Mutations in a minibinder against GldD

The target is the gliding motility lipoprotein GldD from Flavobacteriales.

Target sequence: MKRIFFLAVLFLGCQYQTPKPNAALALSYPVAQYNDFIPDKCAYRFMYNEVSTPVRLSSCGITLDYPLLKAKVYVTYFDLSKTSLDTLFMDFEKRVKIFGKGTQRINENNYEDKRKEVLGSCVTLIGDSPSNLHFFATDTKSHFISGSLLFSAAPNYDSLAPAIIYIRNDIQKILETLSWQ

Starting binder sequence: EDIEELLEELEELAPDIAEGAKALVKDFLRQIEDDADDDDDDDDDDDEDREALLEVVKEILKQLLAWVKRRR

Predicted complex (target, then binder):
Amino acid sequence: MKRIFFLAVLFLGCQYQTPKPNAALALSYPVAQYNDFIPDKCAYRFMYNEVSTPVRLSSCGITLDYPLLKAKVYVTYFDLSKTSLDTLFMDFEKRVKIFGKGTQRINENNYEDKRKEVLGSCVTLIGDSPSNLHFFATDTKSHFISGSLLFSAAPNYDSLAPAIIYIRNDIQKILETLSWQ
Amino acid sequence: EDIEELLEELEELAPDIAEGAKALVKDFLRQIEDDADDDDDDDDDDDEDREALLEVVKEILKQLLAWVKRRR
Repeated sequence: MKRIFFLAVLFLGCQYQTPKPNAALALSYPVAQYNDFIPDKCAYRFMYNEVSTPVRLSSCGITLDYPLLKAKVYVTYFDLSKTSLDTLFMDFEKRVKIFGKGTQRINENNYEDKRKEVLGSCVTLIGDSPSNLHFFATDTKSHFISGSLLFSAAPNYDSLAPAIIYIRNDIQKILETLSWQ
Repeated sequence: EDIEELLEELEELAPDIAEGAKALVKDFLRQIEDDADDDDDDDDDDDEDREALLEVVKEILKQLLAWVKRRR
């Protein structure tokens, strides 16, 4: 009887041993709450996570500063009457190819909203890279936006993956809420 | 810190990353060129805008360089 009870305790011990790392990481990050970003005299708007701070550059480019994650998303905007779509796509593909070199996997998550004329993609580079997230959005005729994630001093092992996923969800929200003016 | 010096150091340590850095900062440098072509006569705003874009370029290059140095 004592041996049977001891074996049952061992089974319970194995089950209580580990909370999942993903659950602990989810508790470390705030639940995303999104606000409107509507820059004056720019041809776009979208929603951003309130833990980030959009900082407008001289044109309609911005930086999304994530101080809690020691990260920034650098975003550029181009008028396709001044810069060709083919050039911007080629530059985007070059960045993804170079920064994705030596990573384990490249995930592309495509997005299209024909009513709003938004065609975009969020590319996640799985593995060791200085820039794990890249995205673009365009209407293919007038507007092109792209962005890239950089960490300032973060560790570059598995400890970055939760922050990358958190910011990727925000980028998906940007694509889903993007409207051209 | 000079943008050319940062790029040269990055190219010596990691030519692949230096090529990626050039592709990434090219968009910001293109913005500086486009703003100059608009022929606006607001000189003070142009200087502040150009300096802000150049500081972003320096920040990107420093972050990439720091990443490379951690791997050595």

Every structure and every change in binding described here is a computed prediction, not a measurement.

1. Do K26D and E59Q make the association less stable? In the starting binder, our reference, K26 on helix 2 forms a salt bridge with target D91, while E59 on helix 3 pairs with target K72 and hydrogen-bonds to target Y74. Yes, predicted stability falls. D26 finds no steady partner and Q59 keeps only a hydrogen bond to K72, so the lost charge pairs probably matter. Like any variant that fails to beat the reference, this one is set aside.

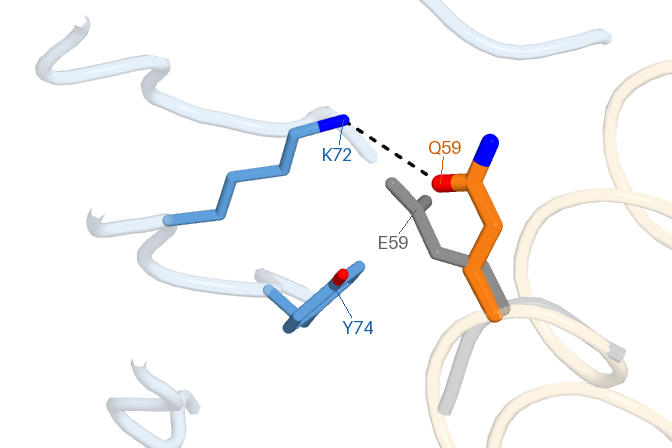
E59Q beside target K72 and Y74, with the old side chain gray, the new one orange and target residues blue. Here and below, any dashes link polar atoms that lie close in one sampled model; only those that persist from model to model count as bonds in the text.

2. Would you expect D16W, G20V and V56I to destabilise the complex? D16 pairs with target K101, G20 on helix 2 grazes target I98 and F99, and V56 rests against target L57 and Y74. Yes, the model destabilises it greatly. I56 keeps the same partners, W16 trades its salt bridge for contact with I98, and V20 presses against I98 and F99. Binder A23 and D27 lose contacts, suggesting that added bulk displaces helix 2.

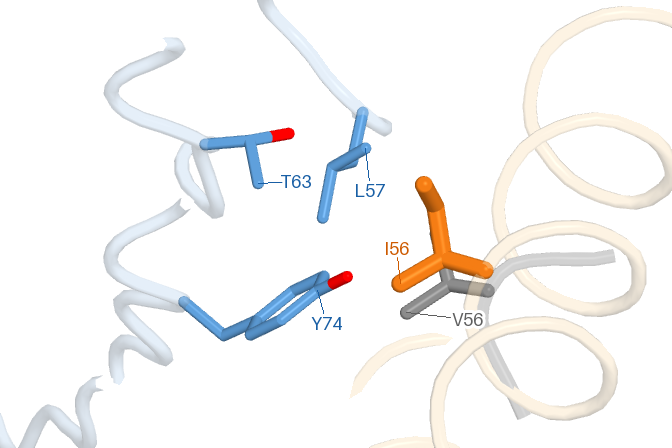
V56I with target L57, T63 and Y74.

3. Imagine a variant with D34T, D49Y and Q63S: how would its affinity compare? D34 skims target F78, K82 and T83, D49 touches target S58, and Q63 hydrogen-bonds to target Y74 beside S152. Predicted affinity is roughly unchanged. T34 stays peripheral, Y49 reaches target L57, and the short S63 loses the hydrogen bond. These positions may be tolerant, or gains may offset losses.

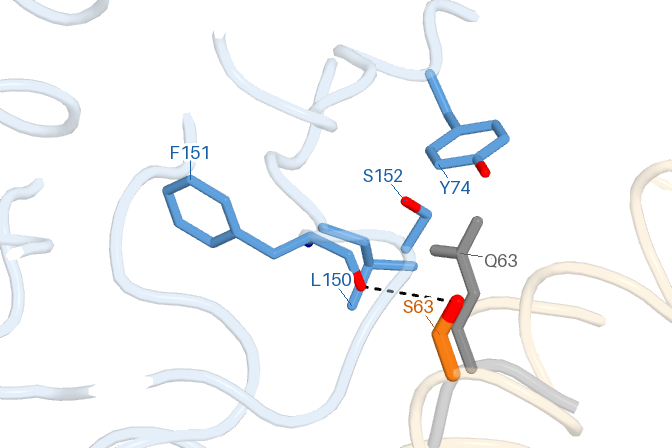
Q63S with target Y74, L150, F151 and S152.

4. Is the binder improved by I17M and G20V? I17 lies against target P130, and G20 only brushes target I98 and F99. It appears not; predicted binding worsens. M17 adds F99, and V20 meets target R95, I98 and F99, but binder E19 and A23 lose contacts. Glycine may be what lets helix 2 sit so close.

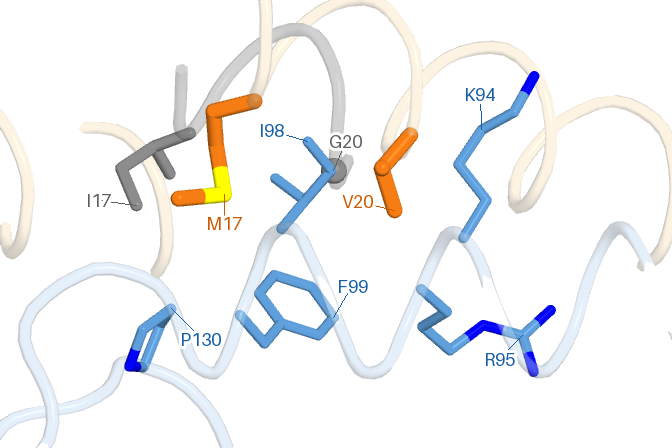
G20V and I17M with target K94, R95, I98, F99 and P130.

5. Do L24Y, F28Y and R71V leave affinity intact? On helix 2, L24 touches target R95 and F28 nestles against target L57, Y74 and T76; on helix 3, R71 pairs with target D128. No, predicted affinity drops sharply. Y24 and Y28 hydrogen-bond to the target backbone at S148 and V75, but Y28 leaves L57 and Y74, and V71 cannot form the salt bridge. The new bonds seem poor compensation.

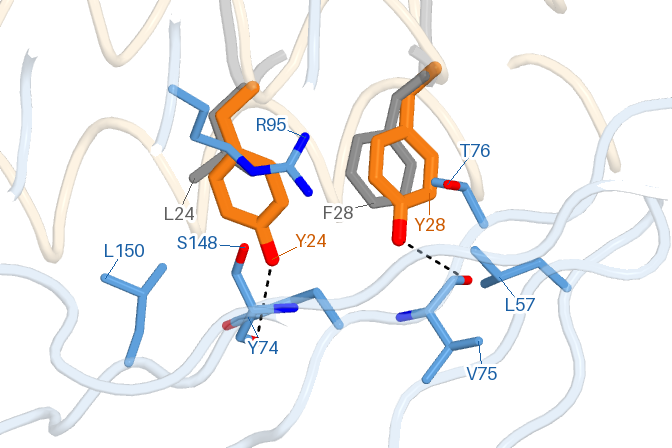
L24Y and F28Y with target L57, Y74, V75, T76, R95, S148 and L150.

6. What do E19R, K26R and Q63M do to binding? E19 pairs with target K94 and touches I98, K26 pairs with target D91, and Q63 hydrogen-bonds to target Y74. They leave predicted binding about the same. R26 preserves the salt bridge, and M63 spreads over target Y74, L150, F151 and S152. That packing may offset placing R19 and R26 near the like charges of target K101 and K94.

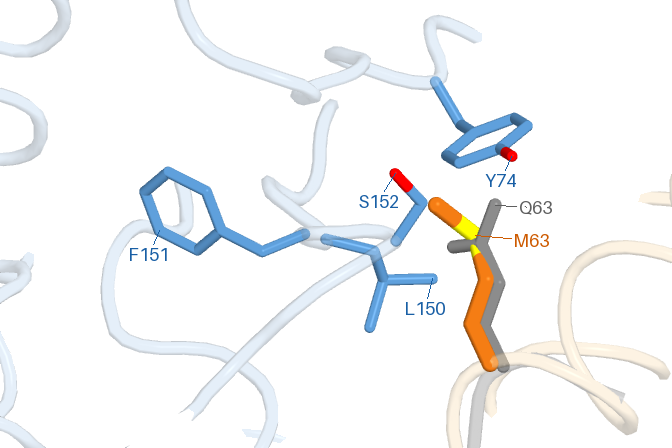
Q63M with target Y74, L150, F151 and S152.

7. Do D16S, E59L and R71E make the association less stable? The original residues form salt bridges with target K101, K72 and D128, respectively. Yes, it is predicted to be far less stable. S16 only grazes target I98, L59 touches K72 without balancing its charge, and E71 has no steady partner. The lost bridges are the likely cause, though their shares cannot be separated.

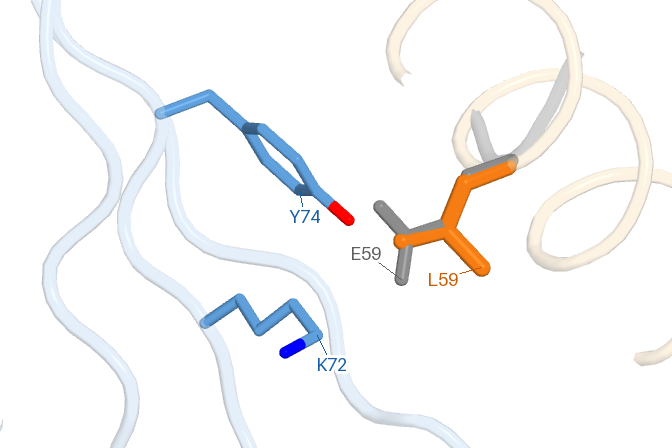
E59L with target K72 and Y74.

8. Would you expect G20H and E59S to destabilise the complex? G20 sits just off target I98 and F99, and E59 engages target K72 and Y74. Yes, the predicted loss is large. H20 hydrogen-bonds to target R95 and meets I98 and F99, but binder I17, E19 and A23 lose contacts, and S59 scarcely reaches Y74. Crowding and a missing salt bridge could both contribute.

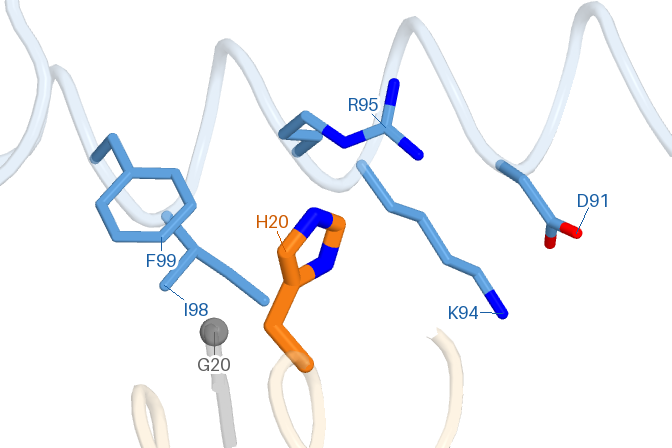
G20H with target D91, K94, R95, I98 and F99.

9. How would a variant with G20R and F28Y compare in affinity? G20 skirts target I98 and F99, while F28 lies against target L57, Y74 and T76. Its predicted affinity is much lower. R20 hydrogen-bonds to the target backbone at I98 and K101, but binder D16 and E19 lose their salt bridges. Y28 again keeps T76 while leaving L57 and Y74, suggesting that its hydroxyl fits poorly here.

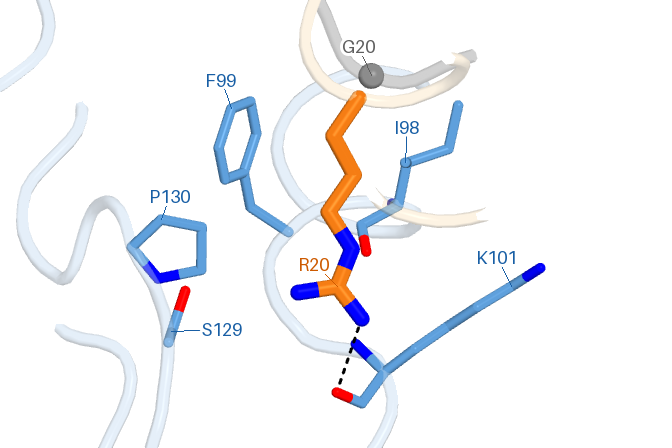
G20R with target I98, F99, K101, S129 and P130.

10. Is the binder improved by G20H, R30W and E59K? G20 lies near target I98 and F99, R30 on helix 2 touches target F78 and T83 and pairs with D91, and E59 pairs with target K72. It appears not; predicted binding is far worse. The model cannot place this variant reliably, so its contacts are unknown. Losing the charge pairs and bringing lysine toward K72 are plausible causes.

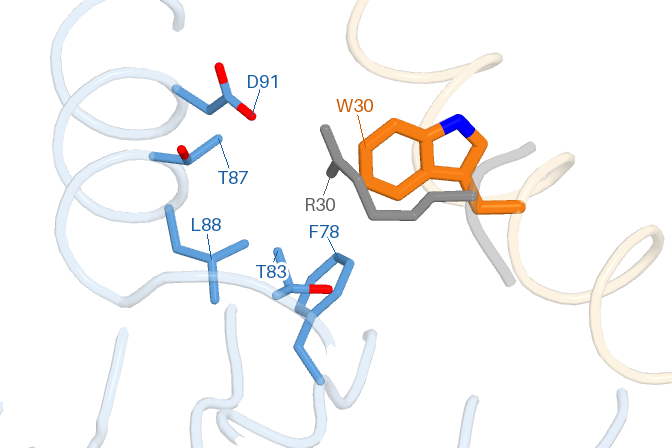
R30W with target F78, T83, T87, L88 and D91.

11. Do D49A, Q63E and R70A leave affinity intact? All lie on helix 3: D49 touches target S58, Q63 hydrogen-bonds to target Y74, and R70 skims target S152, A153 and A154. Predicted affinity actually increases, and this variant becomes the reference. A49 and E63 keep S58 and Y74, and A70 has no steady partner. Binder D34 and D35 gain hydrogen bonds to target T83 and S59, while binder E19 loses its salt bridge. These contacts do not clearly explain the gain.

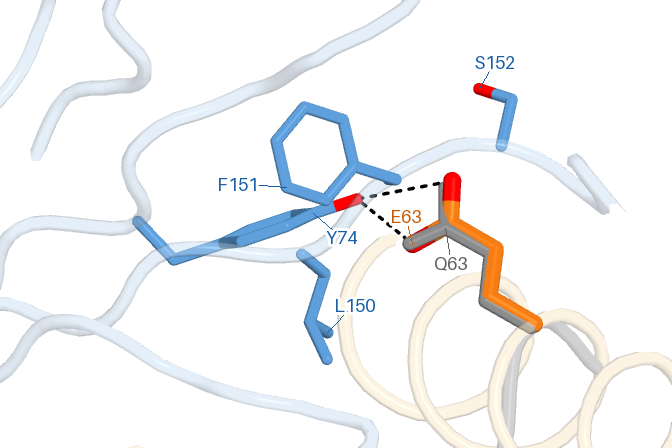
Q63E with target Y74, L150, F151 and S152.

12. What do I17Q and E63V do to binding? I17 rests against target P130, and E63 hydrogen-bonds to target Y74. They impair predicted binding. Q17 still touches P130, and V63 exchanges the hydrogen bond for contact with target L150 and S152. A polar amide may suit the proline ring less well than isoleucine, though either mutation could be responsible.

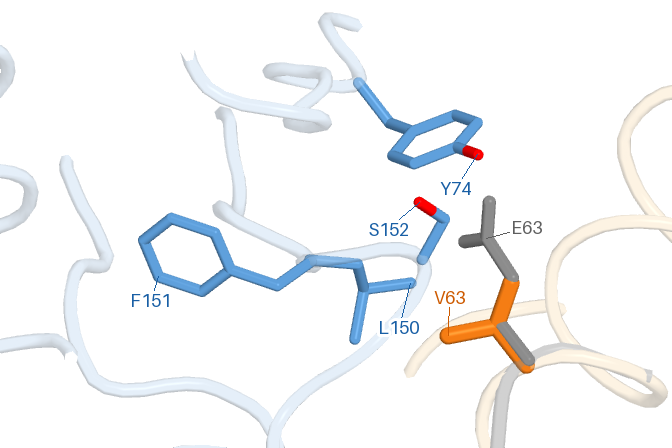
E63V with target Y74, L150, F151 and S152.

13. Do Q31V, A49E and E63L make the association less stable? Q31 on helix 2 touches target F78 and hydrogen-bonds to the backbone of Y77, A49 meets target S58, and E63 bonds to target Y74. No, predicted stability is about the same. V31 keeps F78, E49 keeps S58, and L63 settles against target L150 and S152. Nonpolar contact may make up for the missing hydrogen bonds.

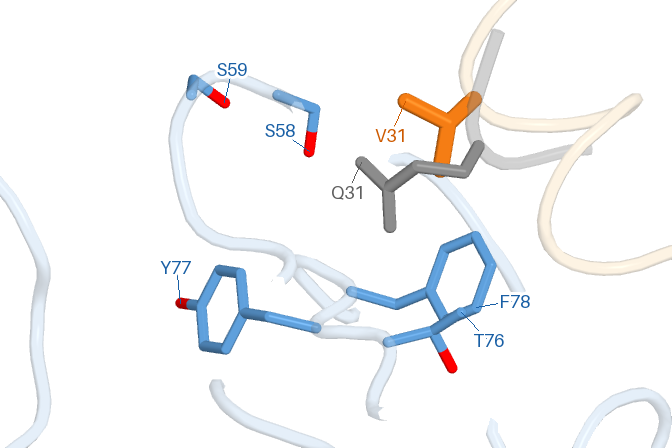
Q31V with target S58, S59, T76, Y77 and F78.

14. Would you expect A23L and D34I to destabilise the complex? On helix 2, A23 touches target K94, while D34 touches target K82 and hydrogen-bonds to T83. No, the model stabilises it, and this variant becomes the reference. L23 lies along K94 and target R95, whose side chains have long nonpolar stems, and I34 meets the ring of target F78. Burying more nonpolar surface probably helps, although neither mutation is tested alone.

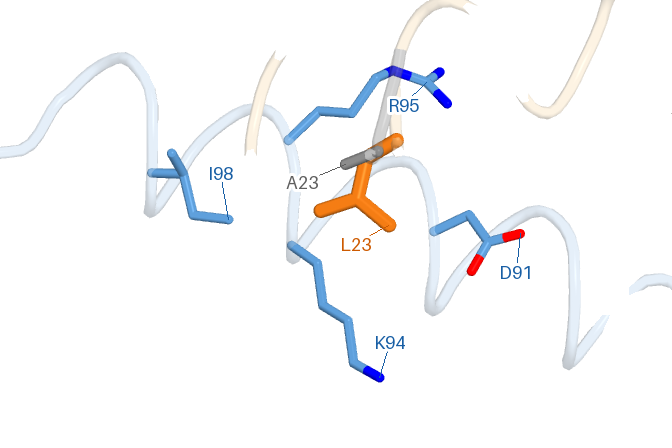
A23L with target D91, K94, R95 and I98.

15. Imagine adding G20Q, I60L and E63L: how would affinity compare? G20 brushes target I98 and F99, I60 on helix 3 contacts target Y74 and L150, and E63 engages Y74 and target S152. Predicted affinity is far lower. Q20 presses into target R95, I98 and F99 as binder L23 loses its contacts; L60 gives up L150, and L63 leaves Y74. Since E63L appeared earlier without an overall loss, suspicion falls more on positions 20 and 60.

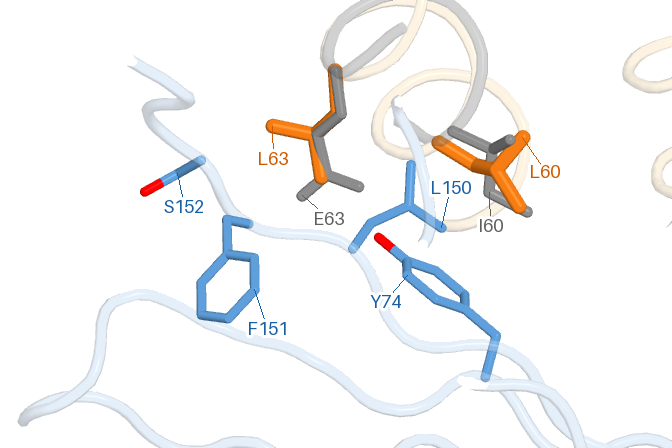
E63L and I60L with target Y74, L150, F151 and S152.

16. Is the binder improved by E19D, D35N and A66G? E19 touches target I98, D35 on helix 2 grazes target S58 and S59, and A66 on helix 3 has no steady partner. It appears not; predicted binding hardly changes. D19 draws back from I98, N35 hydrogen-bonds to both serines, and G66 stays out of contact. Such bonds may add little because they replace bonds to water.

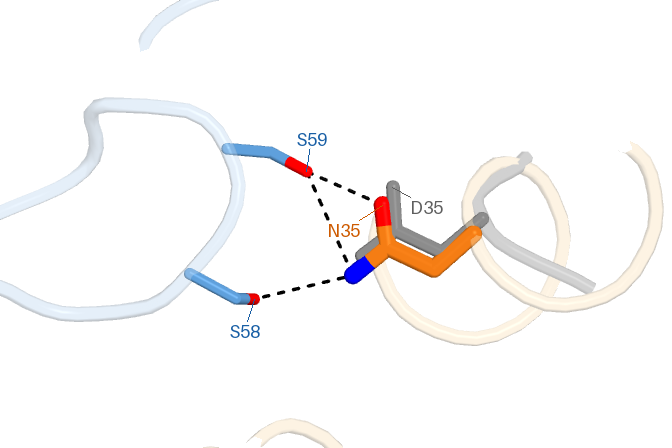
D35N with target S58 and S59.

17. Do E19Y and I34K leave affinity intact? E19 lies against target I98, and I34 against target F78. No, predicted affinity drops. Y19 keeps I98, but K34 leaves F78 and sits near target K82, which loses its salt bridge to binder D38. Repulsion between the lysines is a likely contributor.

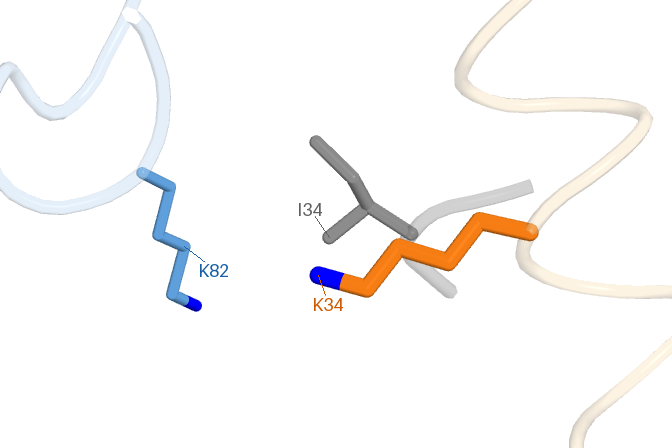
I34K near target K82, with the old binder laid onto the new pose.

The best design is variant 14, which carries A23L, D34I, D49A, Q63E and R70A. It has a confidently modelled interface and is predicted to bind far better than the starting binder.

Final binder sequence: EDIEELLEELEELAPDIAEGAKLLVKDFLRQIEIDADDDDDDDDDDDEAREALLEVVKEILKELLAWVKARR

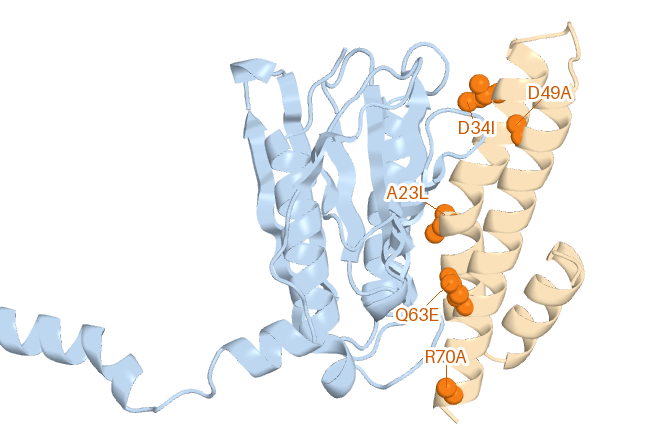
The final complex, with the target pale blue, the binder pale orange and side chains that differ from the start as orange spheres.

What does this target want? Mutations always came in groups, so the lessons for single positions are inferences. The predictions favor nonpolar contact from both helices: binder F28, V56 and I60 around target Y74, with L57 and L150 alongside; binder I17, L64 and W67 around target P130; binder L23 along target K94 and R95; and binder I34 against target F78.

They also favor matching charges: acidic binder residues at 16, 27, 38 and 59 facing target K101, R95, K82 and K72, and basic ones at 26 and 30 facing target D91 and at 71 facing target D128. Binder positions 49 and 63 accept varied side chains, with alanine and glutamate in the best design.

Above all, the predictions favor keeping binder G20 and E59, since every variant that replaces either fares worse. They also argue against tyrosine at 28, lysine at 34, and giving up a salt bridge or snug packing to gain a new contact elsewhere.